Reshaping a nanobody against a Sphingomonas TonB domain protein

The starting design is a 116-residue nanobody with no settled place on its target, a TonB C-terminal domain-containing protein from an unclassified Sphingomonas. All structures and binding outcomes here are computer predictions, with nothing measured.

Target: MICSMIAPALLAAACAELPPQPVTAGVRLHHWTRTGPLRLRADKVVEDSRCPMNARCIHAGRAIVRVTIRDGRKPRSLDLTLGEPARVGGWTVTLVAVSPEKMAGQQRPPAPYRFAFQVSR

Starting nanobody: EVQLVESGGGLVQAGGSLRLSCAASGSLSNVVSMGWYRQAPGKQRVVVASIFFYDITDYSNSVKGRFTISRDNAKNTVYLQMNSLKPEDTAVYYCWLKKIDGAFYWGQGTQVTVSS

In silico complex, binder last:
């Protein structure tokens, strides 16, 4: 399979270099953005049960974001789970980052959500 | 196992600069992000900078424009360049690393003290 996702540096993994894949970061809720051939809007954070950075959890948890995707046709709504590729109209769409990271013991959310999406064939 | 070792902390006058380093070793597969958080005495921990795949970065509003996170993949090292330091930046700075399965690792931290 393909190398570690942190900086496909490939030093330890000896992986083949993949073609560049469109990635758009810093996407905010309710804003349209373009990633490769698709336009995406993050509509809602359906779940954010990720393990807080300052805790050890039995389960990793997950983040699920509802998105609307448009490829020049009818908009489609679907839920993307962080790190899990999803097929949309001949394309693979992956939610690859959700920030900020969670911290246990915080009284207020530290900042508005931002997302990164990758689109590949 | 992952080990993270922070360095580069110290005492600096307001307006000054410091560069923190975080060397990662051990099992470095399936890493999804790295970054820095800080904790000042009596305050909550705050994530200040994160770096993801393809060098996608994110910053807290309090440091945006002043701090820059970067990495050297050949050395498995992440840096935090801190410019225009303020007394409010005084804290212990911790490097962290997150894997796809949700595991987090962090080091022992490095003290940054900014005098007025």
């Amino acid at each position: 399979m393909i190398c570690s996702m942190i900086a496909p540096a490939l030093l330890a993994a000896a992986c083949a270099e993949l073609p560049p894949q469109p990635v758009t970061a810093g996407v905010r809720l309710h804003h349209w953005t373009r990633t490769g051939p698709l336009r995406l809007r993050a509509d809602k954070v359906v779940e954010d049960s990720r393990c807080p950075m300052n805790a050890r959890c039995i389960h990793a948890g997950r983040a699920i974001v509802r998105v609307t995707i448009r490829d020049g046709r009818k908009p489609r709504s679907l839920d993307l789970t962080l790190g899990e590729p999803a097929r949309v109209g001949g394309w693979t769409v992956t939610l690859v980052a959700v920030s900020p990271e969670k911290m246990a013991g915080q009284q207020r959310p530290p900042a508005p959500y931002r997302f990164a999406f990758q689109v590949s064939r | 196992e992952v080990q993270l070792v922070e360095s580069g902390g110290g005492l600096v006058q307001a307006g000054g600069s410091l560069r923190l380093s975080c060397a990662a070793s051990g099992s470095l597969s399936n890493v999804v992000s790295m970054g820095w958080y800080r904790q000042a005495p009596g305050k909550q921990r705050v994530v200040v900078a994160s770096i993801f795949f393809y060098d996608i970065t994110d910053y807290s509003n309090s440091v945006k424009g002043r701090f820059t996170i970067s990495r050297d993949n050949a050395k498995n090292t992440v840096y935090l360049q801190m410019n225009s330091l303020k007394p409010e930046d005084t804290a212990v700075y911790y490097c962290w690393l997150k894997k796809i399965d949700g595991a987090f690792y962090w080091g022992q931290g490095t003290q940054v003290t900014v005098s007025s």

Residues are numbered sequentially along each chain, without an antibody numbering scheme. Each variant is built on the current lead, initially the starting design, and compared with it.

Q: Does D101T, in CDR3, reduce the binder's predicted affinity?

A: No, predicted affinity stays about the same. Trading a negative charge for a small hydroxyl side chain leaves the nanobody without a reliable pose, so the lead is unchanged.

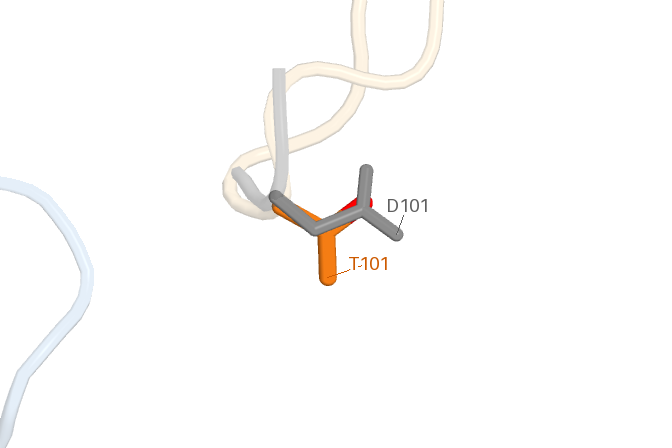
D101T, with the old binder laid onto the new pose: old side chain gray, new one orange, and no target residue (blue in these close-ups) near enough to draw. In every panel, a dashed line is a polar contact in that particular model; a bond that most other predictions lack is treated as absent in the text.

Q: Is V31T, in CDR1, predicted to be the better binder?

A: No, it is predicted comparable and is dropped. Threonine adds polarity to a valine-like shape, but the placement remains uncertain.

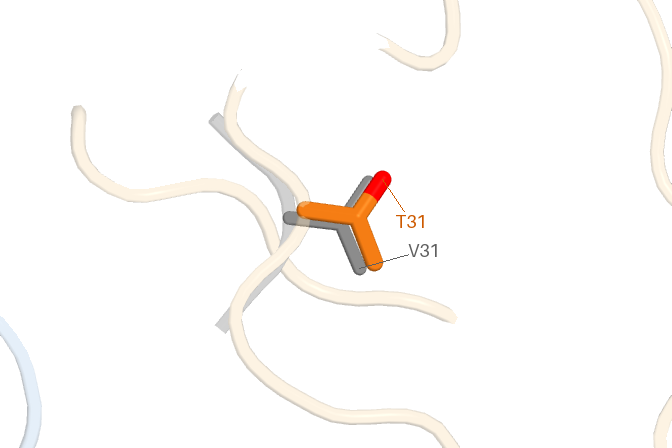
V31T, with the old binder laid onto the new pose and no target residue close enough to show.

Q: What would you expect F52T, in CDR2, to do to binding strength?

A: Probably nothing, and the lead stays. With neither version docking convincingly, losing the ring says little about what this position could offer.

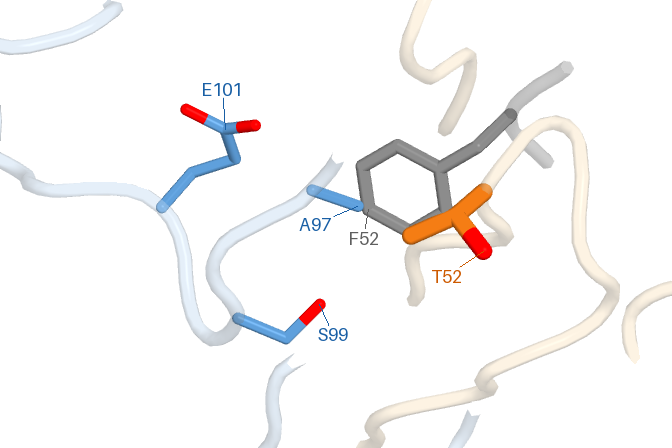
F52T near target A97, S99 and E101.

Q: What consequence does V31Y+F52W+W96K have for binding?

A: Predicted binding becomes weaker, so the variant is discarded. CDR1 and CDR2 gain bulk while CDR3 swaps an aromatic ring for a charge. There is still no dependable pose to show which substitution matters.

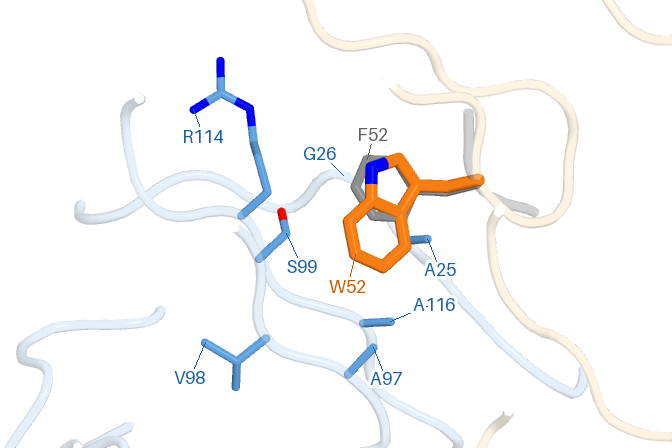
F52W, with the old binder laid onto the new pose, near target A97, V98, S99 and R114.

Q: Does K98R, in CDR3, lower the predicted affinity?

A: No, the prediction rises, making this the current lead. A defined pose appears, with R98 forming a salt bridge to target E101 and a hydrogen bond to the backbone of target C51. Lysine carries the same charge, but arginine's broad guanidinium group is probably better at engaging both partners at once.

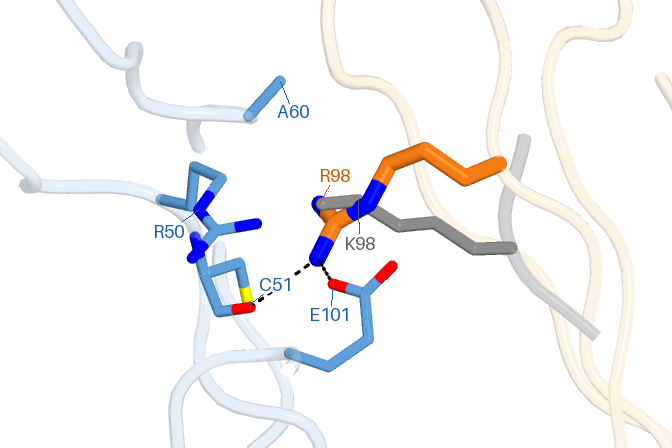
K98R among target R50, C51, A60 and E101.

Q: Is F53N, in CDR2, predicted to make a better binder?

A: Yes, it is predicted better and is kept. Phenylalanine rests on target V96, whereas the smaller, polar asparagine only grazes V96 and A97. The pose shifts: binder Y54 takes up contact with target V96, and binder F52 moves from target A97 to V98 and P100. Removing one ring may let its neighbours settle more comfortably.

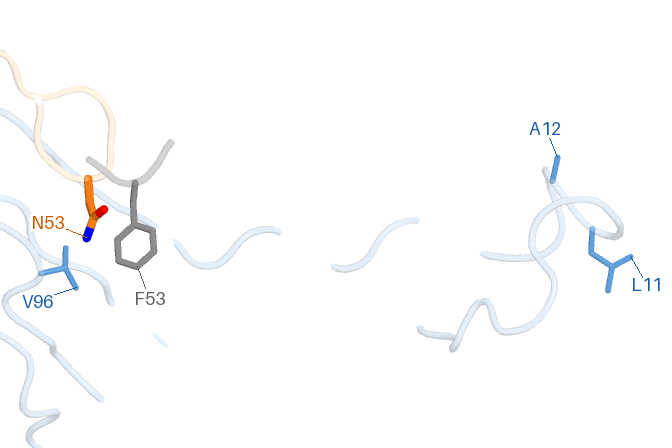
F53N with target L11, A12 and V96.

Q: What should we expect D58Y, in CDR2, to do to binding?

A: Probably weaken it, so the lead keeps aspartate. That side chain hydrogen-bonds to target S99 and lies against P100. With tyrosine the pose becomes uncertain, perhaps because this version of the binder cannot accommodate the ring.

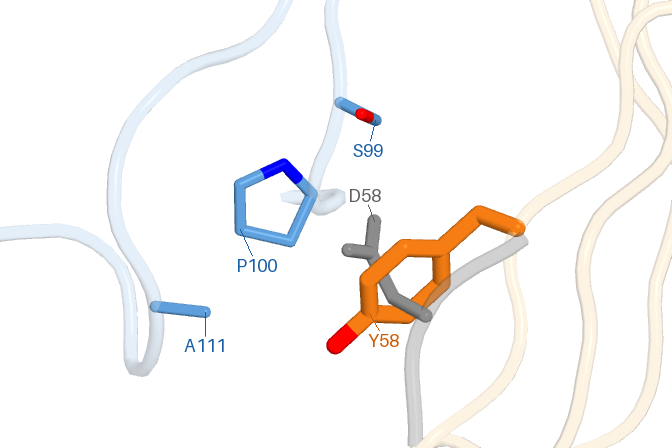
D58Y beside target S99, P100 and A111.

Q: What consequence does Y54M+D58Y+F104S have?

A: Predicted binding becomes much stronger, and all three substitutions enter the lead. In CDR2, M54 keeps tyrosine's contact with target V96 but loses V23. Y58 gives up the aspartate's hydrogen bond and spreads across target S99, P100 and R114. In CDR3, S104 touches target M53, as phenylalanine did.

The pose shifts again. Binder framework residues Y37 and Q44 reach target M103 and Q106 respectively, binder V47 moves from target M53 and M103 to P100, and binder S33 loses its hydrogen bond to target E101. Since D58Y alone is unfavorable, slimming position 54, 104 or both may allow a placement that suits the tyrosine.

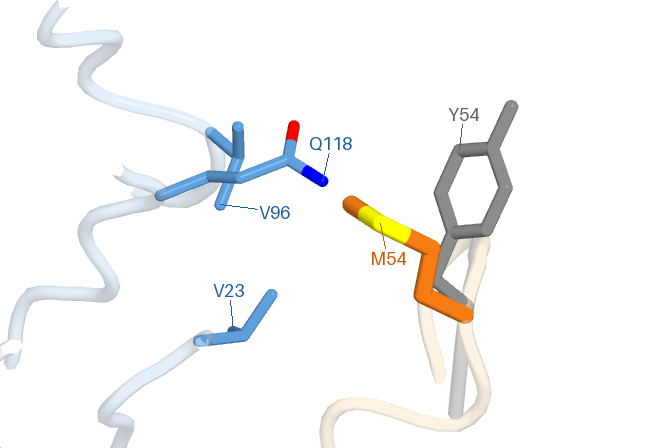
Y54M, with the old binder laid onto the new pose, near target V23, V96 and Q118.

Q: Does F52L+R98S+S104P reduce predicted affinity?

A: Yes, predicted affinity falls sharply, and the lead stands. The lead uses F52 against target A97, S104 against target M53, and R98 against target C51, M53 and E101. The variant has no reliable pose. Serine cannot replace arginine's reach or charge, making R98S a natural suspect, but the lost ring and backbone-constraining proline could also matter.

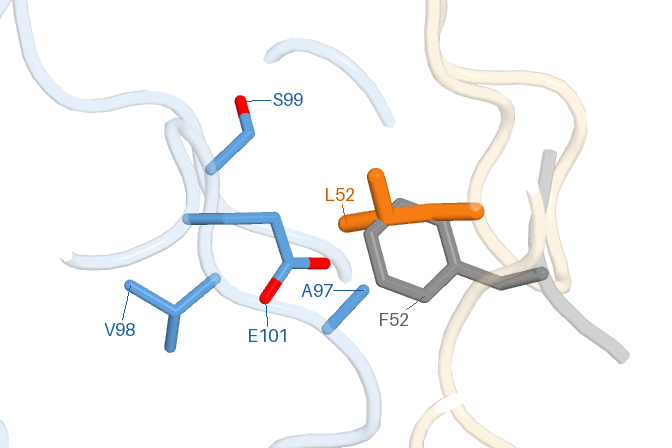
F52L near target A97, V98, S99 and E101.

Q: Is D101A predicted to be the better binder?

A: No, it is predicted far worse and is dropped. Aspartate and alanine both just brush target H59 and A60, though binder V47 loses its contact with target P100. These small differences do not explain so large a decline.

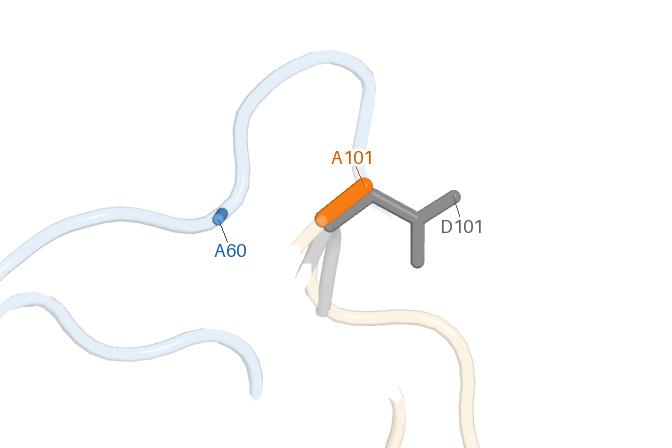
D101A beside target A60.

Q: What would you expect F52T to do in the current lead?

A: Probably weaken binding a great deal, so F52 stays. Threonine still meets target A97, but the pose shifts, undoing the framework contacts of Y37 with target M103, Q44 with target Q106, and V47 with target P100. Binder V47 returns to target M53 and M103, and binder S33 again bonds to target E101. The ring seems to support this particular placement, which would explain why it is dispensable in the undocked starting design.

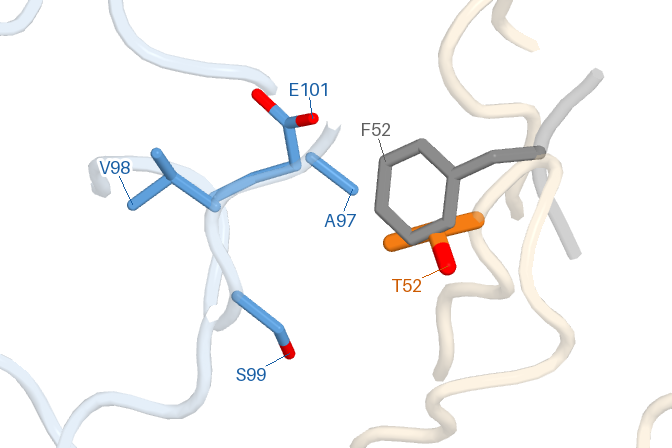
F52T with target A97, V98, S99 and E101.

Q: What consequence does V32T+I100S+D101A have?

A: Essentially none is predicted, and the lead is retained. Position 32 in CDR1 makes no lasting target contact either way. In CDR3, position 100 still skims target A60, and position 101 target H59 and A60. The added polar substitutions apparently offset the cost of D101A, though the contacts do not show how.

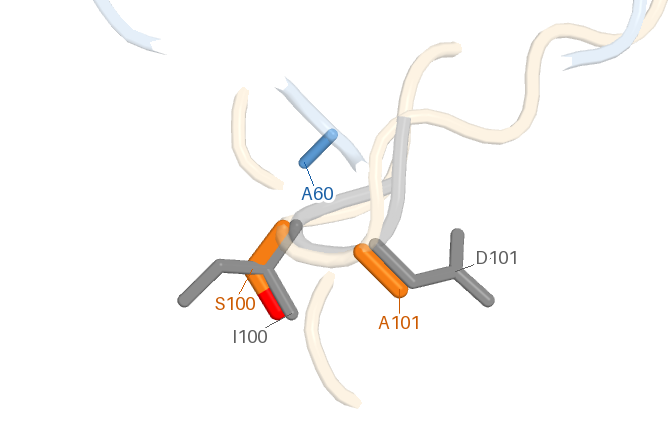
D101A and I100S near target A60.

Q: Does Y58E+G102A+S104T cut the predicted affinity?

A: Yes, the predicted loss is large, and the variant is discarded. Glutamate replaces the ring covering target S99, P100 and R114. CDR3 gains a methyl group at G102, which lightly touches target C51 and A60, and another at S104, against target M53. The pose becomes uncertain, and no single substitution can be blamed.

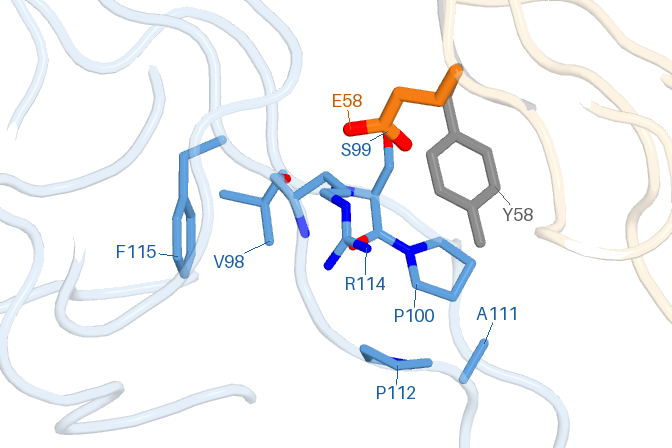
Y58E, laid onto the earlier design's pose, near target S99, P100 and R114.

Q: Is G102Y predicted to improve on the lead?

A: No, it is predicted much worse, so glycine stays. Tyrosine presses against target A60, where glycine only grazes C51 and A60. Despite that firmer contact, the loop may need glycine's small size or backbone freedom.

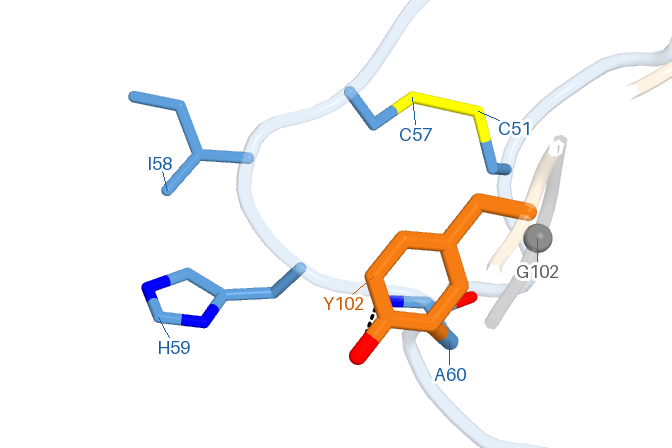
G102Y among target C51, C57, I58, H59 and A60.

Q: What would you expect the reversion Y58D to do?

A: Probably weaken binding, so Y58 remains. Aspartate hydrogen-bonds to target S99 and forms a salt bridge with R114, but no longer covers P100, and binder I56 loses target A116. With M54 and S104 present, tyrosine's broad surface seems worth more than those polar bonds, reversing the earlier preference.

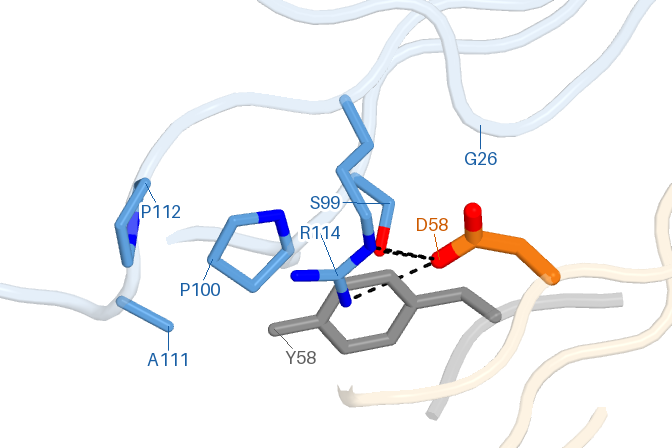
Y58D near target S99, P100 and R114.

Q: What consequence does F52W have on its own?

A: Predicted binding is about unchanged, and the lead keeps phenylalanine. Tryptophan retains target A97, adds L82 and V98, and hydrogen-bonds to S99. Binder S33 gains a hydrogen bond to target E101, and binder R98 packs against that glutamate too. The extra contacts bring no clear gain, suggesting that either ring provides enough support.

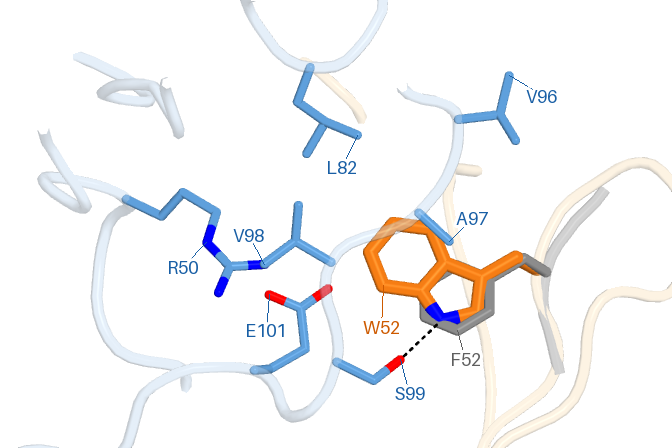
F52W with target L82, A97, V98, S99 and E101.

Q: Does Y58W reduce predicted affinity?

A: Yes, the prediction drops, and tyrosine stays. Tryptophan covers the same target S99, P100 and R114, but binder Q44 loses target Q106 and binder V47 loses target P100. The larger ring may hold the framework slightly away.

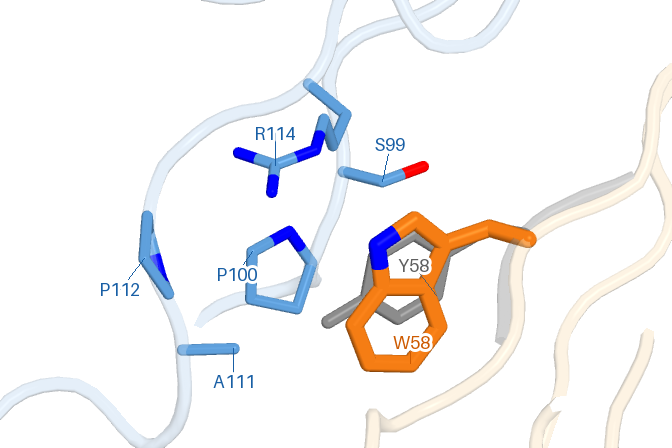
Y58W beside target S99, P100 and R114.

The best design overall is K98R+F53N+Y54M+D58Y+F104S, predicted to bind far better than the start and with a confidently modelled interface.

Final nanobody: EVQLVESGGGLVQAGGSLRLSCAASGSLSNVVSMGWYRQAPGKQRVVVASIFNMDITYYSNSVKGRFTISRDNAKNTVYLQMNSLKPEDTAVYYCWLRKIDGASYWGQGTQVTVSS

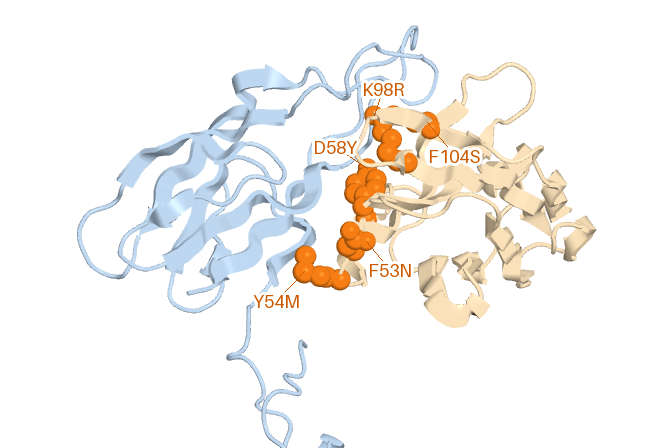
The final complex, with the target pale blue, the binder pale orange and side chains that differ from the start as orange spheres.

The predictions favor a binder that anchors CDR3 with arginine at 98, pairing with target E101 and the C51 backbone, while binder W96, S104 and W106 gather around target M53. In CDR2 they favor an aromatic ring at 52 over target A97, asparagine over phenylalanine at 53, and hydrophobic M54 and I56 against the target strands around V96. Tyrosine suits position 58, across target S99, P100 and R114, provided it comes with the M54 and S104 pair. The framework completes the modelled interface, with Y37, Q44, R45 and V47 meeting the target loop at P100, M103 and Q106.

In this setting, the predictions argue against threonine at 52, aspartate or tryptophan at 58, tyrosine at 102, and alanine at 101 on its own. They tend to favor side chains that preserve the placement of the whole nanobody over ones that merely add local contacts.